Client: The target is glutamyl-tRNA amidotransferase from a Marinimicrobia bacterium, possibly just one domain of it.

Target sequence: MIDNIKVHLKNAMVNKDKNRITALRNIIAKLKAKEIEKKENLSDAESLKVLQSMGKQLKESISQFTKGNRKDLADKEQEELDILNEFLPTPLSEAEMSIIIDEVINSINATSMSDMGKVMGMSIAKMEGRGDGALISKIVKDKLS

Starting antibody Fv: VH: EVQLQQSGAELVRPGALVKLSCKASGFIIDYSFIHWVKQRPEQGLELIGWIFPSDGDTIYDPKFQDKASITADTSSNTAYLQLSSLTSEDTAVYYCARSYGLNFDYWGQGTTLTVSS VL: DIKMTQSPSSMSASLGESVTITCKASRDIGLFLSWYQQKPWKSPKTLIYYTSNLADGVPSRFSGSGSGQDYSLTISSLESDDTATYYCLQQNDAVGTFGSGTKLELK

Here is the predicted structure of the unmutated complex.
């Protein structure tokens, strides 16, 4: 995965796309840090986990900046997230997440807030990294209220 | 970048009330689950309860239902644990932790509470 | 109330070995079991959730398995940094229950 991202970085440098260069360098740096920790190259699966973690952090940053009325910073983080998403599986829509959550709720006959941990855990596992934790919890809370 | 920063150590007398804080940065607590955990050296780890900060709904372990009160202030991005009628049994380290379901992915650094007679 | 019986309570092992820590629940908890590592004077760190899912940043030499009432954490290729106390946590209930812990020391 790193080699593919490096090709994209070289193209961004040729095109003088400063924001894209910065985003791709951040991704490479994060992957490299994990390779140094492991003391060997990452598999594609390991690389995807690193990118998914970066995506979660960016989404949380965007929410924090939006809550603080810092649209300028939220937009900057959103641009980095959009570039990161080019290398990730397509995120689930709210409708797609809702379908999976309904399946889980029905499978264990979940009825109340006491079941939220189980519903959340099973739903996130079924979504295979394509779901948004904060949105899942909001949907689950609404369905179990 | 995600952090849970807990308030400082407390030394209090029996019968008192204390309020511990857990301030989040790098995420909005509204739609996360914030858990509180008690740790005594001889007793290991105990879950006290958790809160869904968006609407303030809480669930407590029955052992703590008359001892603990968990609240959150979404405008300050902070969760709180209030402990009442303190005794020596309440001497412990208290942690906050974030989850989305079953994964406690971030923990605060802990707050030491000492109740001395 | 679900009781978690964790064993062993303590153990020693050599670098490069594999060890297995077990938890037994007093009743069926499905896949709602997690594993935590805690070093002295540090916060717990999540290793495994939903029985077998690695938490972010946890190396693959940690693995979890089990179902029903019987669960295991396996640590392969032990490193000196693995000296810690390990806890299981059942989350089948609205508020879960930790195991009593396993203290692992590297020789």
């Amino acid at each position: 995965m790193i080699d593919n991202i490096k090709v994209h970085l070289k193209n961004a440098m040729v095109n003088k796309d400063k924001n894209r260069i910065t985003a791709l360098r951040n991704i490479i740096a994060k992957l490299k840090a994990k390779e140094i920790e492991k003391k060997e190259n990452l598999s594609d699966a390991e690389s995807l986990k690193v990118l998914q973690s970066m995506g979660k952090q960016l989404k949380e940053s965007i929410s924090q900046f939006t809550k603080g009325n810092r649209k300028d910073l939220a937009d900057k983080e959103q641009e980095e997230l959009d570039i990161l998403n080019e290398f990730l599986p397509t995120p689930l829509s709210e409708a797609e997440m809702s379908i999976i959550i309904d399946e889980v709720i029905n499978s264990i006959n979940a009825t109340s807030m006491s079941d939220m941990g189980k519903v959340m855990g099973m739903s996130i596992a079924k979504m295979e990294g394509r779901g948004d934790g904060a949105l899942i919890s909001k949907i689950v809370k609404d369905k179990l209220s | 970048e995600v952090q849970l920063q807990q308030s400082g150590a407390e030394l209090v007398r029996p019968g008192a009330l204390v309020k511990l804080s857990c301030k989040a940065s790098g995420f909005i607590i509204d739609y996360s689950f914030i858990h509180w955990v008690k740790q005594r050296p001889e007793q290991g780890l105990e879950l006290i309860g958790w809160i869904f900060p968006s609407d303030g709904d809480t669930i407590y372990d029955p052992k703590f239902q008359d001892k603990a009160s968990i609240t959150a202030d979404t405008s300050s991005n902070t969760a709180y644990l209030q402990l009442s009628s303190l005794t020596s049994e309440d001497t412990a380290v208290y942690y906050c932790a974030r989850s989305y379901g079953l994964n406690f992915d971030y923990w605060g650094q802990g707050t030491t509470l000492t109740v001395s007679s | 109330d679900i009781k978690m019986t964790q064993s062993p309570s303590s153990m020693s092992a050599s670098l490069g070995e594999s060890v297995t820590i077990t938890c037994k629940a007093s009743r069926d908890i499905g896949l709602f079991l997690s594993w935590y590592q805690q070093k002295p004077w540090k916060s717990p760190k999540t290793l495994i959730y939903y029985t077998s899912n690695l938490a972010d940043g946890v190396p693959s030499r940690f693995s979890g398995s089990g179902s029903g009432q019987d669960y295991s954490l396996t640590i392969s290729s032990l490193e000196s940094d693995d000296t810690a106390t390990y806890y299981c946590l059942q989350q089948n209930d609205a508020v879960g229950t930790f195991g009593s812990g396993t203290k692992l020391e590297l020789k």

Consultant: Every structure and binding change discussed here is a computed prediction, not a laboratory measurement.

Client: Numbering sequentially along each chain, with H: for heavy, L: for light and no prefix for the target, is L:V95P a predicted upgrade over the starting design?

Consultant: No, it's a sideways move in predicted binding. This CDR-L3 position makes no lasting contact with the target as valine or as proline. Proline restricts the backbone, which the loop appears to tolerate. The starting design remains the running best.

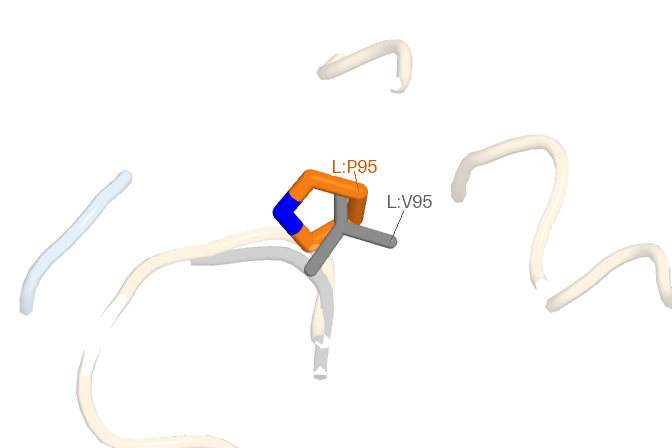
L:V95P, with no target residue near enough to draw; close-ups show old side chains in gray, new ones in orange and target residues in blue. Dashes in these pictures mark polar contacts in a single prediction; the discussion ignores those that don't recur across predictions.

Client: True or false: H:F33T makes the antibody a weaker predicted binder.

Consultant: True, it is predicted to be much weaker. H:F33, in CDR-H1, rests against M116 and M120, and with threonine there the antibody finds no reliable placement. Threonine is short and partly polar, so it probably cannot cover those greasy methionines. The swap is dropped.

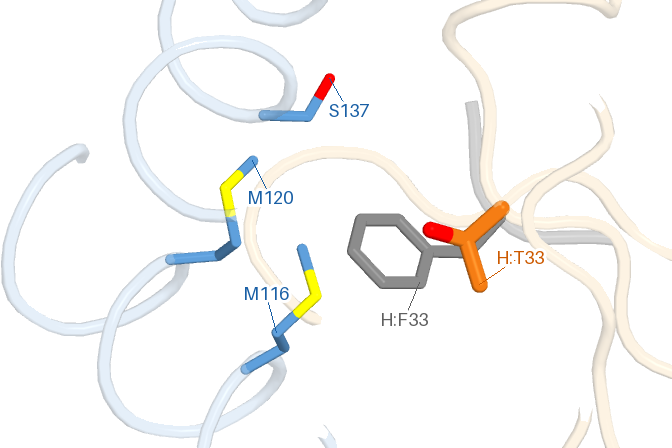
H:F33T overlaid on the earlier pose, with M116, M120 and S137.

Client: Should the H:I28T+H:G101A design bind worse than the running best?

Consultant: Yes, far worse by prediction. H:I28 in CDR-H1 lies against S63 and K67, while H:G101 in CDR-H3 just grazes G117, M120 and G121. The new design has no dependable pose. Threonine gives up nonpolar surface, and alanine adds a methyl group close to a target helix. Either could be responsible, and neither is kept.

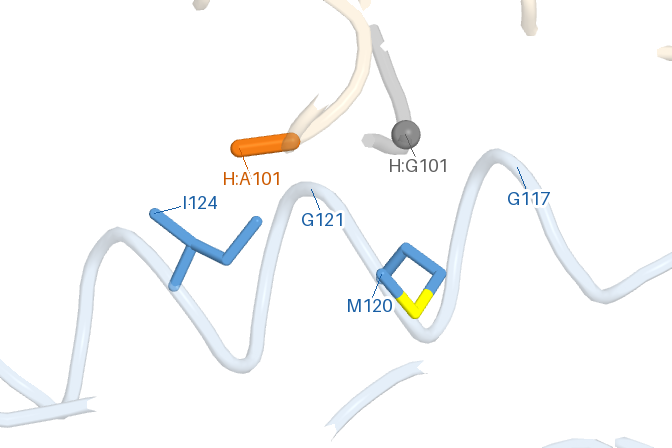
H:G101A overlaid on the earlier pose, with G117, M120, G121 and I124.

Client: Is H:S54G+H:G101F an upgrade?

Consultant: No, it's a large predicted downgrade. H:S54 in CDR-H2 has no regular target partner, whereas H:G101 sits right by the helix carrying M120. Again no convincing complex emerges. Both designs that replace this glycine fare badly, which suggests little room for a side chain, though each includes a second swap that could share the blame. The starting design stays.

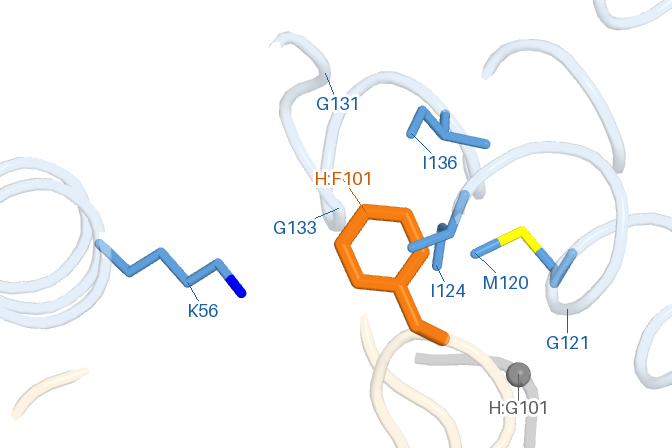
H:G101F overlaid on the earlier pose, with nearby residues including M120, G121, I124 and G133.

Client: True or false: H:Y100V weakens predicted binding.

Consultant: True, and by a wide margin. H:Y100 in CDR-H3 lies over G133 and A134, and the valine design cannot be placed with confidence. Such small target residues leave a surface that a broad ring can cover, and valine probably lacks the reach. Tyrosine stays.

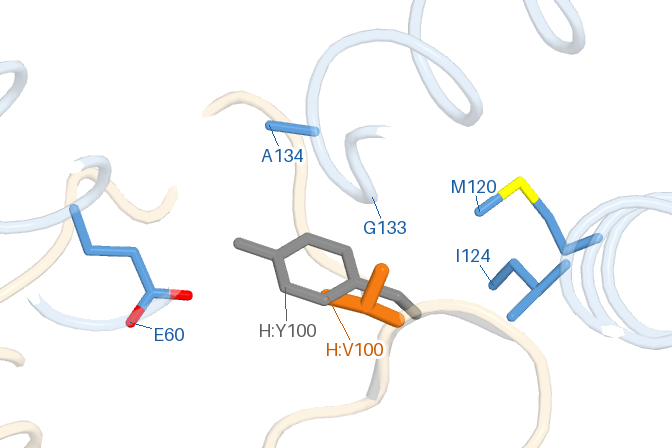
H:Y100V overlaid on the earlier pose, with M120, I124, G133 and A134 among its neighbors.

Client: Would you expect H:F33L to bind worse than the running best?

Consultant: No, it should bind better, according to the prediction. Leucine keeps the contacts that phenylalanine makes with M116 and M120, and H:F52 in CDR-H2 now reaches M116 too. Taken with the threonine result, this suggests the site wants a sizeable hydrophobic side chain, with leucine leaving its neighbors more room than a rigid ring does. This design becomes the running best.

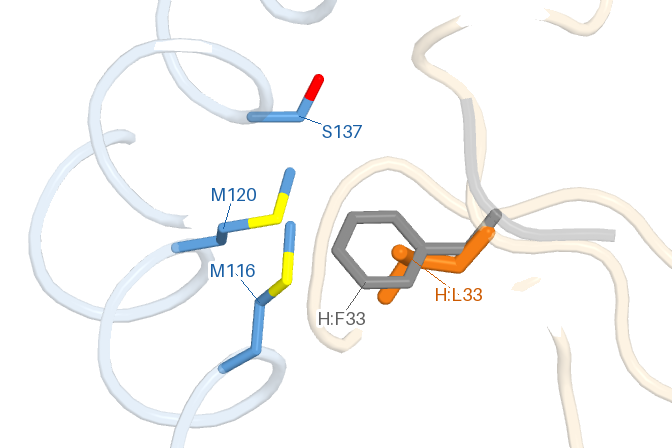
H:F33L with M116, M120 and S137.

Client: Is adding H:S99A an upgrade over that?

Consultant: No, predicted binding falls sharply. Neither serine nor alanine at this CDR-H3 position holds a target contact, but H:L102, further along the loop, loses its contact with G117. Perhaps the serine hydroxyl helps shape the loop, although the contacts alone don't explain so large a drop. Serine is retained.

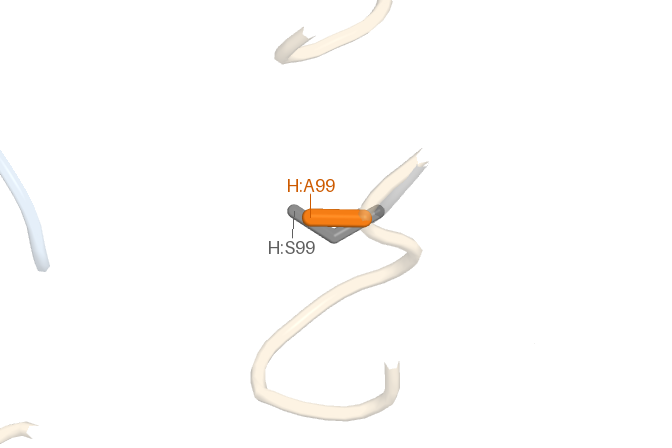
H:S99A, with the earlier binder overlaid on the new pose and no target residue close enough to show.

Client: True or false: H:Y100N+H:L102M gives a weaker binder.

Consultant: True, a far weaker one in the prediction. In the running best, these CDR-H3 residues cover neighboring patches: H:Y100 meets M120, G133 and A134, and H:L102 meets G117 and G121. With both replaced, no trustworthy pose remains. Losing the ring fits the earlier valine result, but the more flexible methionine may also sit less snugly on the glycines. Their effects can't be separated, and both swaps are dropped.

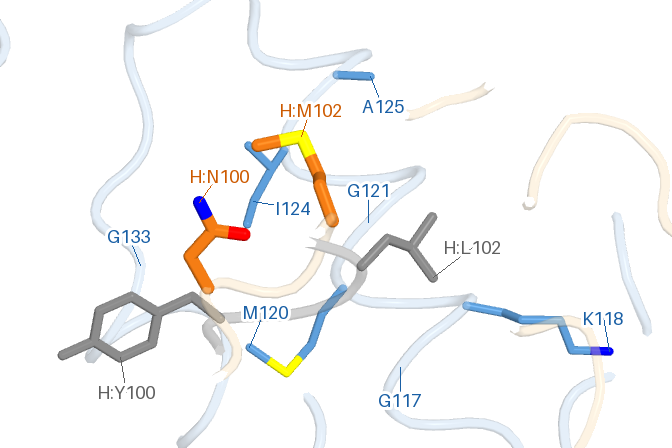
H:Y100N+H:L102M overlaid on the earlier pose, with residues including G117, M120, G121 and G133.

Client: Should L:F32Y bind worse than the running best?

Consultant: Yes, it is predicted to be worse. This CDR-L1 residue leans on K118 and M122 with either ring, so the contacts don't explain the decline. One possibility is that the added hydroxyl sits poorly beside methionine and the hydrocarbon stem of lysine. Phenylalanine stays.

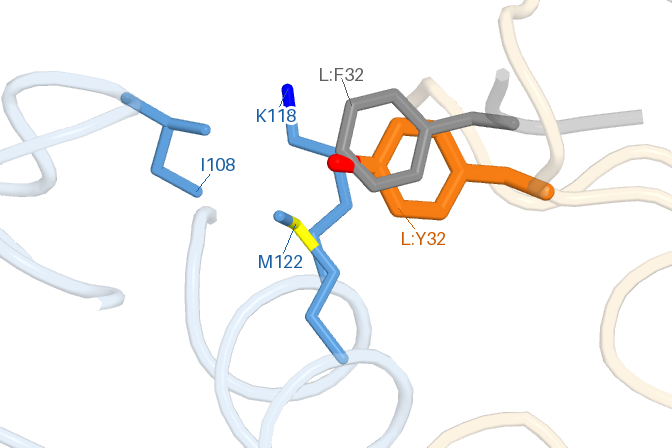
L:F32Y with I108, K118 and M122.

Client: Is H:N103Y an upgrade?

Consultant: No, it's a major downgrade in predicted binding. This CDR-H3 position has no consistent target contact before or after, yet the antibody shifts on the target. H:L102 comes away from G121, L:Y50 leaves M122, and the backbone hydrogen bond between L:N92 and K118 disappears. The bulky ring may disturb the loop or its fit against the light chain. The swap is not kept.

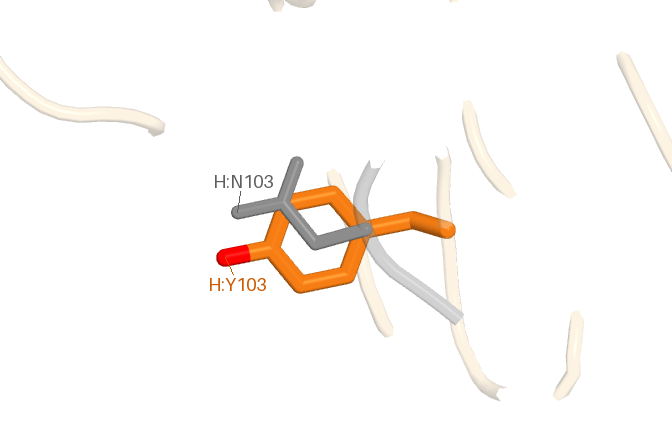
H:N103Y, with the earlier binder overlaid on the new pose and no target residue within drawing range.

Client: True or false: H:D30Y+L:F32K makes it a weaker binder.

Consultant: True, the prediction is much weaker. H:D30 in CDR-H1 forms a salt bridge with K67, and L:F32 lies against K118 and M122. The altered antibody has no well-defined pose. Tyrosine removes the negative charge that pairs with K67, while the new lysine brings a positive charge near K118. Both are plausible causes, and neither swap goes forward.

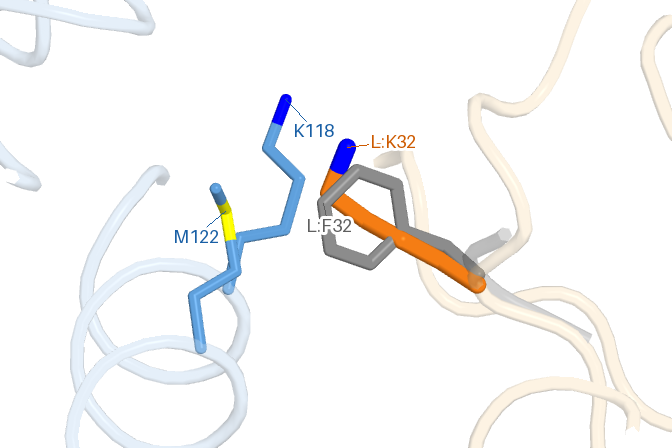
L:F32K overlaid on the earlier pose, with K118 and M122.

Client: Should the H:F52W+L:F32Y design bind worse than the running best?

Consultant: Yes, it is expected to bind far worse. H:F52 nestles against M116, S137 and K141, and L:F32 against K118 and M122, but the new pose is too uncertain to assign contacts. L:F32Y alone causes a smaller predicted loss, so tryptophan probably adds to it, perhaps because its double ring crowds the site. The running best still carries only H:F33L.

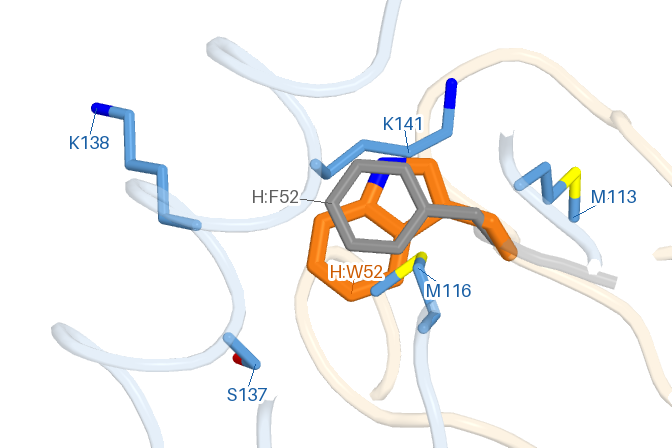
H:F52W with M113, M116, S137, K138 and K141.

Client: Is H:F52Y+L:V95P an upgrade?

Consultant: Yes, it's a predicted upgrade. H:Y52 keeps M116 and K141 but no longer touches S137, and H:L33 loses M120. L:P95, like the valine before it, stays clear of the target. Since proline alone makes little difference in the starting design, tyrosine is the likelier contributor, though it is never tried alone. A single ring with a polar tip could suit a spot between methionine and lysine, but no new hydrogen bond appears, and the contacts don't account for the gain. Both swaps join the running best.

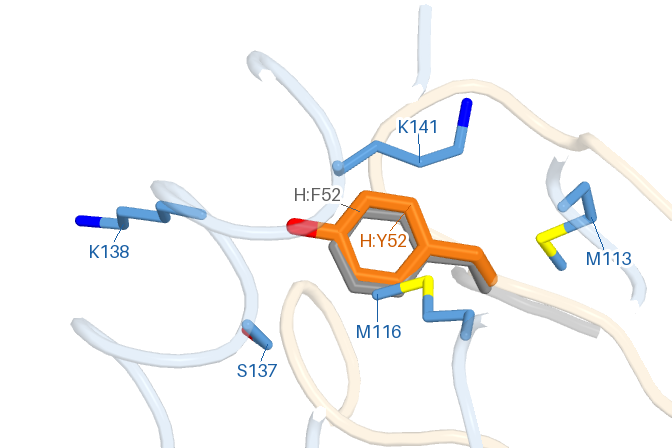
H:F52Y with M113, M116, S137, K138 and K141.

Client: True or false: L:F32I weakens that design's binding.

Consultant: False; its predicted binding barely shifts. Isoleucine touches K118 and M122 as phenylalanine does. Elsewhere, L:N92 gains a hydrogen bond to K118, while H:D57 stops packing against K141. Alongside the tyrosine and lysine designs, this suggests that nonpolar character matters more here than an aromatic ring. The running best is unchanged.

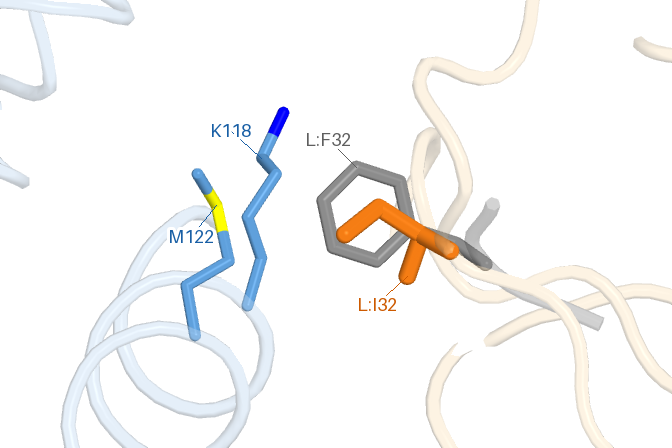
L:F32I with K118 and M122.

Client: Which design comes out best overall?

Consultant: The one with H:F33L+H:F52Y+L:V95P. It is predicted to bind far better than the start, with moderate confidence in the modelled interface.

Final sequence: VH: EVQLQQSGAELVRPGALVKLSCKASGFIIDYSLIHWVKQRPEQGLELIGWIYPSDGDTIYDPKFQDKASITADTSSNTAYLQLSSLTSEDTAVYYCARSYGLNFDYWGQGTTLTVSS VL: DIKMTQSPSSMSASLGESVTITCKASRDIGLFLSWYQQKPWKSPKTLIYYTSNLADGVPSRFSGSGSGQDYSLTISSLESDDTATYYCLQQNDAPGTFGSGTKLELK

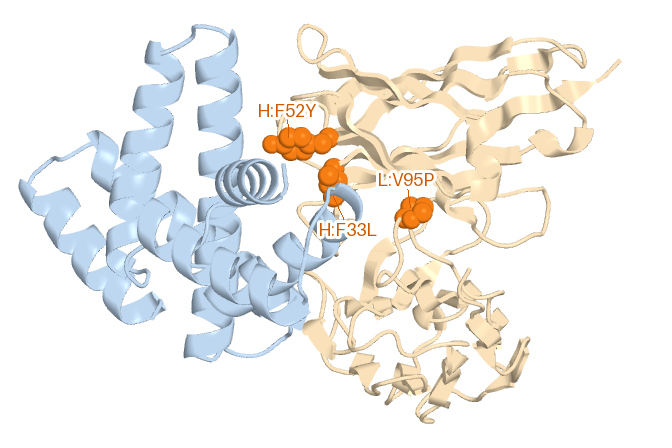
The final complex, with the target in pale blue, the binder in pale orange and the changed side chains as orange spheres.

Client: So what does this target want from a binder?

Consultant: The predictions favor hydrophobic side chains fitted closely to its methionine-rich helical surface. Around M116, that means leucine at H:33 and a single aromatic ring at H:52, tyrosine in the best design. H:Y100 covers M120 and G133, H:L102 lies on G117 and G121, and a nonpolar phenylalanine or isoleucine at L:32 meets K118 and M122. H:W50, H:I59 and L:Y50 extend the packing over M113 and M122, though no swap probes them.

Around that patch, the model pairs opposite charges: H:D30 with K67, H:D55 and H:D57 with K141, H:D105 with K56, and H:R98 with E60, although that arginine also lies near the positive K56. None of these pairs is tested by a lone swap.

The predictions argue against short side chains at H:33 and H:100, polar ones at L:32, and probably tryptophan at H:52 or any side chain at H:101. They also favor keeping H:S99 and H:N103, because a CDR-H3 residue can matter greatly to the modelled fit without holding any contact with the target itself.